User: The target is a DUF411 domain-containing protein from Rhizobium.

Target sequence: MWLNPNGRKDEHAASSFYVPVTGVVAFVARSSTASQVRMDIYKDPDCGCRGAWAAVMVDSDFNVVVRAEDFIAIKVKLGIPEKMQGCHTAVVGDYFFEGHVPLGAVERLLNEKSAIAGLAVPGMPRGSLGMGDDPTAAFEVYSLNRPDMEPSLYMRMGS

Starting binder: SDELLRDIVEIFEENGLPELAEKTIRQYKRRLRRGKLSENPSEEEIKQFMLIMLELYGDIPTKEAEEIIEEFLKRLRRKRRRQQ

The two are predicted to dock like this:
């Protein structure tokens, strides 16, 4: 699995560090594949959030694919409880990110690879990622896991 | 290619979105360098790139963005037929 140093900032400076384990398979990688994380974003085409969250994901080196017309169906397929739903759903591999999940939380889960289904920020809290800056904003990020999808506190943002 | 990028910027300008020009150029070249956009992109790749620029950076509703993209793809097909 894998991945090539594809224009991540530190990879332009970095380097051959990712080359080393060519041993068994000198493959046509794709040396590149691990660094290009595909993210499918399903958004309400009429949502006032306008995609600022998604633009941050684009700027953070995700390979974003925009999906407009499946956005309600994906929430049903993933089993996201109605009370946990936001205006968009992002999917990375087997994980989902529902609503305005902070970039730090997205990156934390993808790095930890915890055995959960995904993260959610219900609604559109003021000051959450993509909803304008508000230094006084406070909101919770919930984790959801199968089979019951009951929310658990994953991270608290703000004071 | 440079010609495709220029044509994309041009239709954005025609539709009242000149402020997207620099961002479009920057993102197009970044995506080429990172392998997220082919050197000879398919129509689907072009559509996804233009959706990203129009909806995410340009704040354009999906239906309006799709109309701009559809007009662009019609022009592209005509141009490619003339070159045959």
């Amino acid at each position: 699995m894998w991945l090539n140093p594809n224009g991540r900032k530190d990879e332009h400076a970095a380097s051959s560090f990712y080359v080393p384990v060519t041993g068994v398979v000198a493959f046509v990688a794709r040396s590149s594949t691990a660094s290009q994380v595909r993210m499918d974003i399903y958004k309400d085409p009429d949502c006032g959030c306008r995609g600022a969250w998604a633009a941050v994901m684009v700027d953070s080196d995700f390979n974003v694919v925009v999906r407009a017309e499946d956005f309600i169906a994906i929430k049903v397929k993933l089993g996201i409880p109605e009370k946990m739903q936001g205006c968009h759903t992002a999917v990375v591999g087997d994980y989902f990110f529902e609503g305005h999940v902070p970039l730090g939380a997205v990156e934390r889960l993808l790095n930890e690879k915890s055995a959960i289904a995904g993260l959610a920020v219900p609604g559109m809290p003021r000051g959450s990622l993509g909803m304008g800056d508000d230094p006084t904003a406070a909101f919770e990020v919930y984790s959801l896991n199968r089979p019951d999808m009951e929310p658990s506190l994953y991270m608290r943002m703000g004071s | 290619s440079d010609e495709l990028l220029r044509d994309i910027v041009e239709i954005f300008e025609e539709n009242g979105l000149p402020e997207l020009a620099e961002k479009t150029i920057r993102q197009y070249k970044r995506r080429l360098r990172r392998g997220k956009l082919s050197e000879n992109p398919s129509e689907e790749e072009i559509k996804q790139f233009m959706l990203i620029m129009l909806e995410l950076y340009g704040d354009i509703p999906t239906k309006e963005a799709e109309e701009i993209i559809e007009e662009f793809l019609k022009r592209l097909r005509r141009k490619r037929r003339r070159q045959q």

Expert: All structures and outcomes here come from computation, with no affinity measured.

User: What does Y57L do, in the binder's third helix?

Expert: The starting binder has no reliable pose, so Y57 has no assignable contacts. The variant ranks about level with it. Its placement is just as uncertain, and the starting design remains the incumbent.

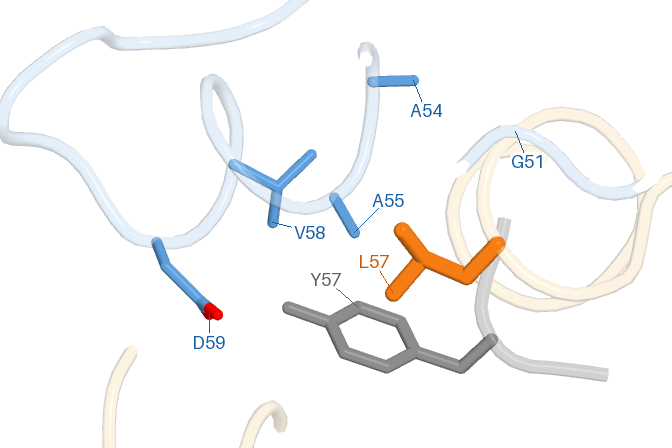
Y57L near target A55, V58 and D59, with the old side chain gray, the new one orange and target residues blue. Each close-up shows one of several predicted models, with close polar atoms joined by dashes; only those that persist from model to model count as bonds in the text.

User: How about R30K+T62V, in helices 2 and 4?

Expert: Neither original residue has a known partner. This variant ranks lower and is dropped. It too lacks a dependable pose, so contacts offer no explanation.

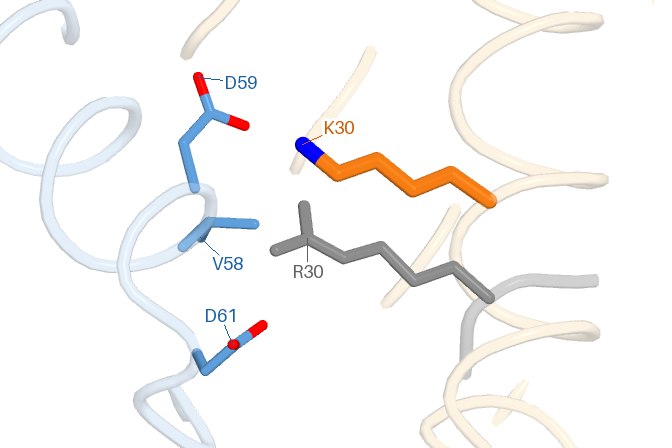
R30K with target V58, D59 and D61.

User: And R31K+I52Y+L56D?

Expert: These residues in helices 2 and 3 also have no established contacts. Predicted affinity decreases, and the incumbent stays. Adding charge at a hydrophobic position could be costly, but three replacements and an unsettled pose leave the cause open.

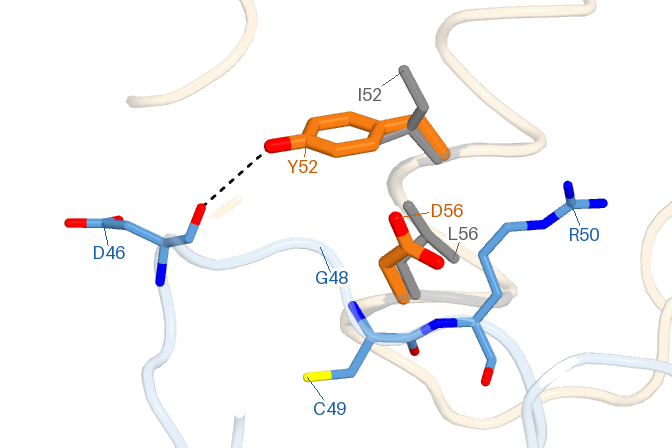
L56D and I52Y near target D46, C49 and R50, with the old binder overlaid on the new pose.

User: What happens with R33T+I52T?

Expert: What R33 and I52 touch is likewise unknown. The variant is a poorer predicted binder and is discarded, again with no trustworthy placement to interpret.

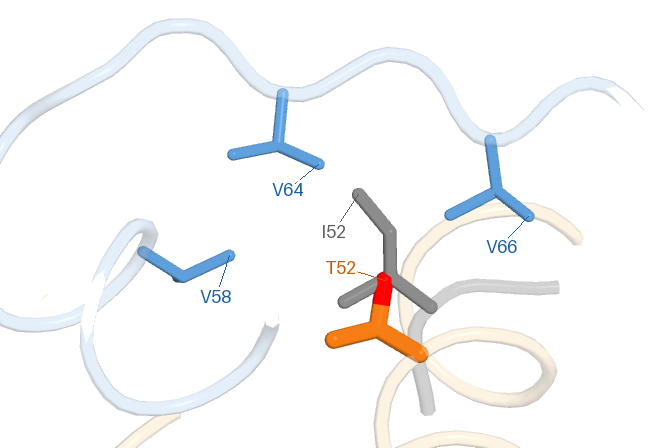
I52T with target V58, V64 and V66.

User: What about L56F+T62S?

Expert: Neither L56 nor T62 can be placed against the target. The pair ranks higher and becomes the incumbent. A defined pose emerges: binder F56 lies against target A54 and A55 on a helix and I41 and V66 on strands, while binder S62 touches target P45. The broad aromatic ring plausibly anchors the binder on this hydrophobic patch, though the two replacements cannot be credited separately.

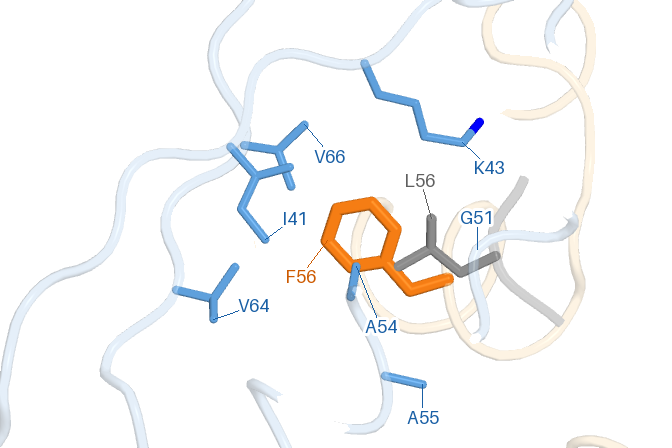
L56F among target I41, A54, A55 and V66.

User: How does Y57H fare on that design?

Expert: Binder Y57 rests against target A55, V58 and D59, and hydrogen-bonds to that aspartate. Predicted affinity decreases sharply, so tyrosine stays. With histidine, the model no longer settles on a pose. The shorter side chain probably cannot provide the same packing and polar reach.

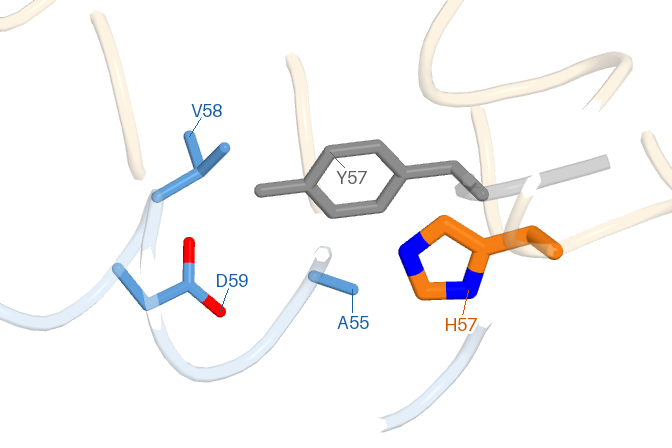
Y57H beside target A55, V58 and D59.

User: What about R33Q, in helix 2?

Expert: Binder R33 makes no consistent contact with the target. The ranking is essentially unchanged, and the incumbent stands. Q33 finds no steady partner either, which likely explains the indifference. Elsewhere, binder K36 gains a hydrogen bond to the backbone of target F62 and binder F56 reaches target G51, while binder D59 loses a salt bridge to target R50.

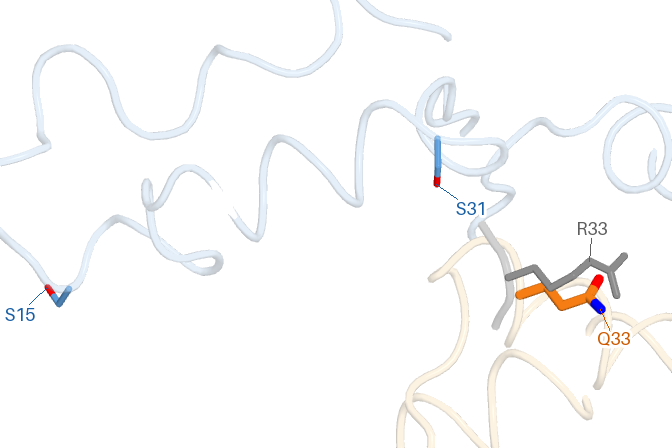
R33Q with target S15 and S31.

User: And E55M, in helix 3?

Expert: Binder E55 only grazes target K43, R50 and G51. The variant is predicted to bind much better and takes over as incumbent. M55 packs against target V66. A flexible nonpolar side chain probably suits the edge of the hydrophobic patch better than a carboxylate that is costly to strip of water and has no firm partner.

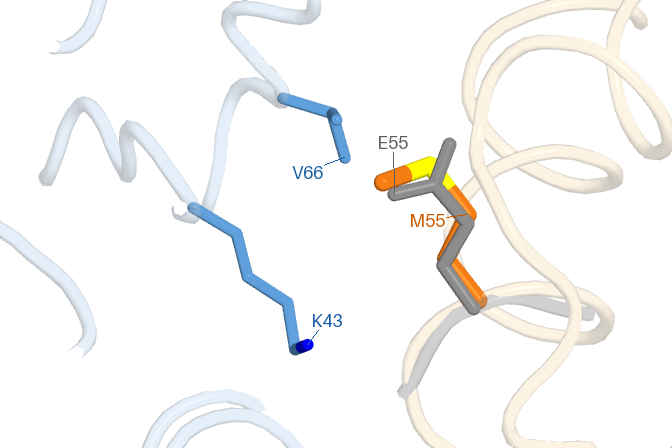
E55M near target K43 and V66.

User: What does L51F+F56Y+Y57F do?

Expert: Binder L51 touches target V66, and F56 covers target I41, A54, A55 and V66. Binder Y57 packs against target A55 and V58, hydrogen-bonding to the A55 backbone and to target D59. The variant ranks far lower and is set aside. All three new residues keep those packing partners, but F57 lacks both hydrogen bonds. That loss may matter, as may a new hydroxyl in nonpolar surroundings at 56 or extra bulk at 51.

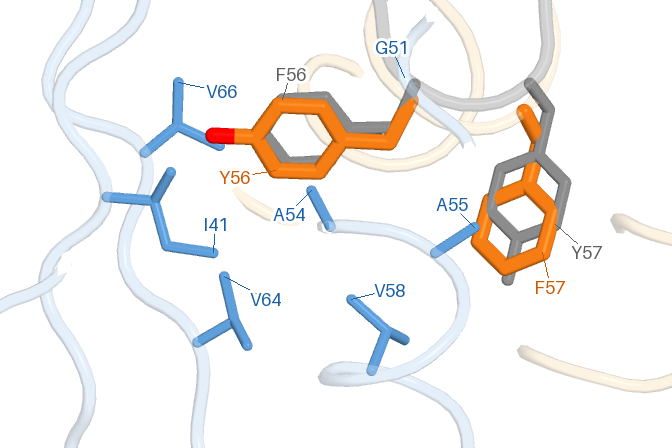
F56Y and Y57F with target I41, A54, A55, V58 and V66.

User: How about A21V+R31Q+K36R?

Expert: In helix 2, binder A21 has no stable contact, and R31 brushes target V58 and N63. Binder K36, in a loop, hydrogen-bonds to the backbone of target D61 and F62. Predicted affinity increases, and all three replacements carry forward. V21 still has no regular partner, and Q31 only skims target V58. R36 keeps both backbone bonds, adds a salt bridge to target D61 and packs against target Q36 and N63. Arginine's broad guanidinium group can serve several partners, making it the likeliest contributor, though it is not tested alone.

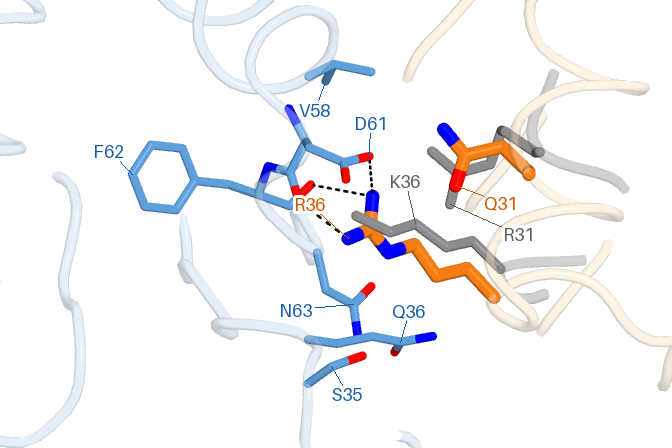
K36R and R31Q near target Q36, V58, D61, F62 and N63.

User: What happens with R30H?

Expert: Binder R30, in helix 2, forms salt bridges with target D59 and D61, and also packs against that D59 and hydrogen-bonds to its backbone. The variant is a better predicted binder and becomes the incumbent. H30 makes just a hydrogen bond to target D61. Other links disappear too: binder Q27 to target D59, binder R36 to the target F62 backbone, and binder M55 to target V66. The contacts do not explain this gain.

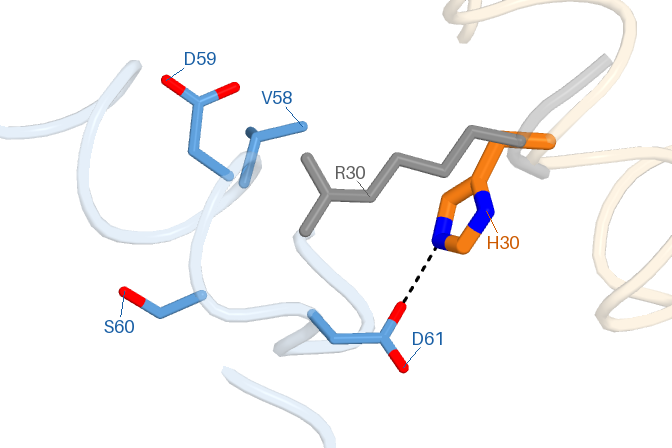
R30H beside target D59 and D61.

User: What does Y57H do in this background?

Expert: Binder Y57 lies against target A55, V58 and D59, with hydrogen bonds to the A55 backbone and that aspartate. Histidine ranks lower and is not kept. The pose survives this time, but H57 touches only target A55. Both comparisons suggest that tyrosine's length and hydroxyl suit this helix.

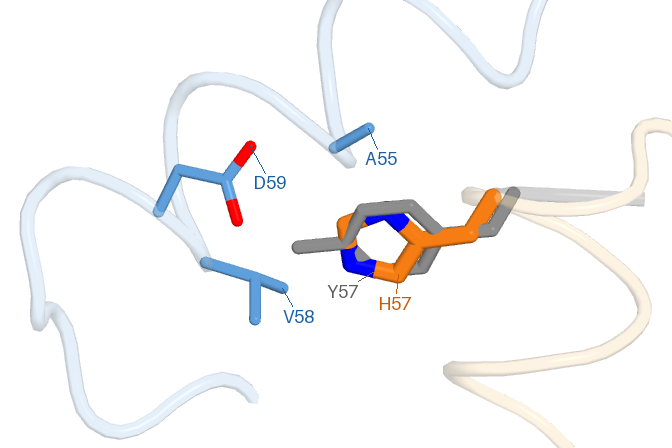
Y57H with target A55, V58 and D59.

User: And D59N, in the loop after the binder's third helix?

Expert: Binder D59 leans on target R50 and hydrogen-bonds to the backbone of target G51. Predicted affinity holds about steady, so the incumbent keeps aspartate. N59 preserves both interactions, suggesting that shape and hydrogen bonding count for more here than negative charge.

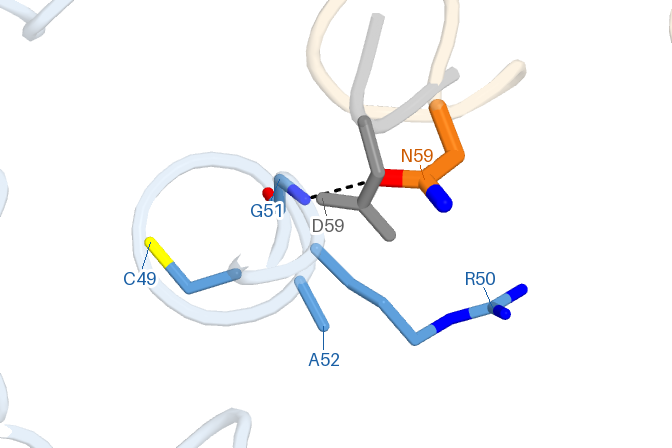
Binder D59N next to target R50 and G51.

User: What about F56H+Y57T?

Expert: Binder F56 occupies the patch of target I41, A54, A55 and V66, while Y57 packs and hydrogen-bonds along target A55, V58 and D59. The variant is predicted to bind worse, leaving the incumbent in place. The pose shifts: H56 moves to target A55 and V58 and hydrogen-bonds to target D59, while T57 has no lasting contact. Binder K23 gains a salt bridge to target D59, and binder M55 meets target G51 and A54. However, binder Q48 and L51 leave target V66, and binder D59 leaves target R50. Smaller, more polar side chains seem unable to hold the original arrangement.

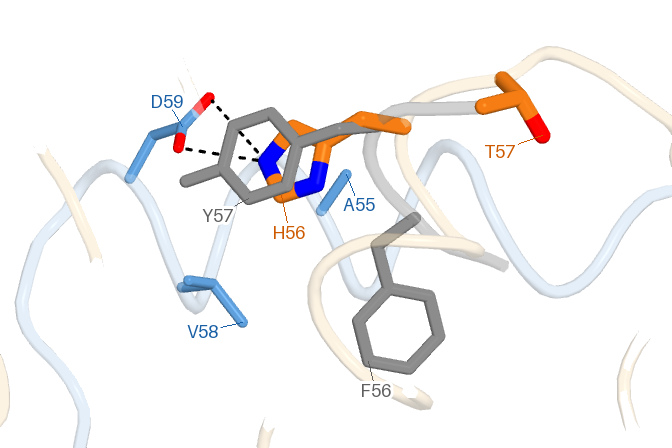
F56H and Y57T near target A55, V58 and D59, with the old binder overlaid on the new pose.

User: How does F56S fare?

Expert: Binder F56 bridges target A54 and A55 on the helix and I41 and V66 on the strands. Predicted affinity decreases steeply, and phenylalanine stays. S56 reaches only the two alanines. Binder Q48 also loses its packing against target V66, and Y57 its bond to the target A55 backbone. This single replacement suggests that the ring both fills the patch and steadies neighbouring contacts.

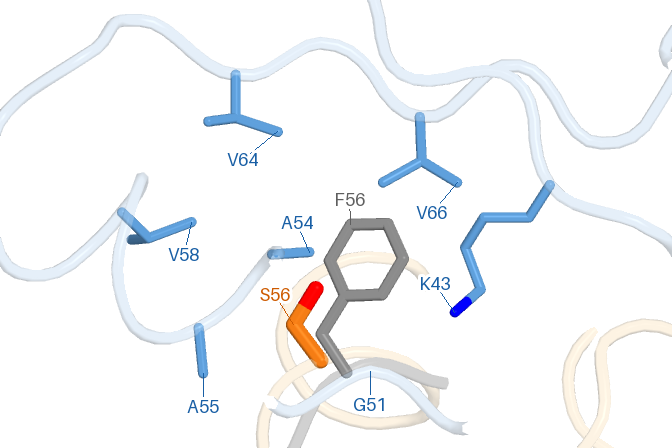
F56S with target A54, A55, V58 and V66.

User: Which design is best overall, and what does this target want?

Expert: The best carries A21V+R30H+R31Q+K36R+E55M+L56F+T62S. It ranks far higher than the start and has a confidently predicted interface.

Final binder: SDELLRDIVEIFEENGLPELVEKTIRQYKHQLRRGRLSENPSEEEIKQFMLIMLMFYGDIPSKEAEEIIEEFLKRLRRKRRRQQ

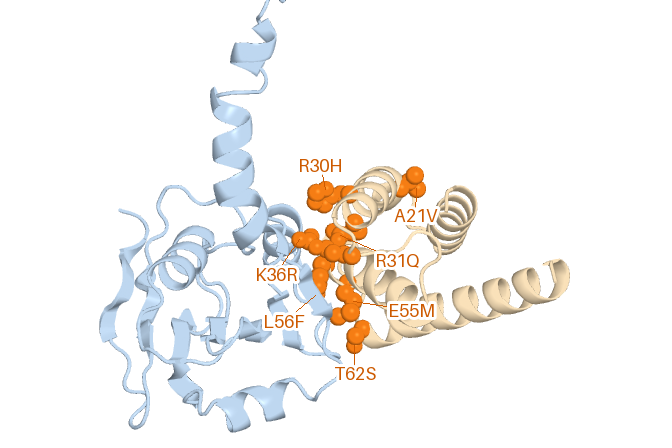
The final complex, with the target pale blue, the binder pale orange and side chains differing from the start as orange spheres.

The predictions favor an interface centred on the binder's third helix. Position 56 suits a large nonpolar ring, phenylalanine, over target I41, A54, A55 and V66. Position 57 suits tyrosine, which packs along the target helix and hydrogen-bonds to the A55 backbone and target D59. Around them, binder L51 and I52 cover target V66 and V58, and binder Q48 packs against target V65 and V66 and bonds to the V66 backbone. Methionine is preferred to glutamate at 55, although its direct contact does not persist.

At the polar edge, the favored design surrounds target D61 with a hydrogen bond from binder H30 and salt bridges from binder R34 and R36, which both also hydrogen-bond to target S35. Binder position 59 accepts aspartate or asparagine beside target R50 and G51.

The predictions argue against small or polar residues at 56, against giving up tyrosine at 57, and against assuming that more salt bridges always make a better design.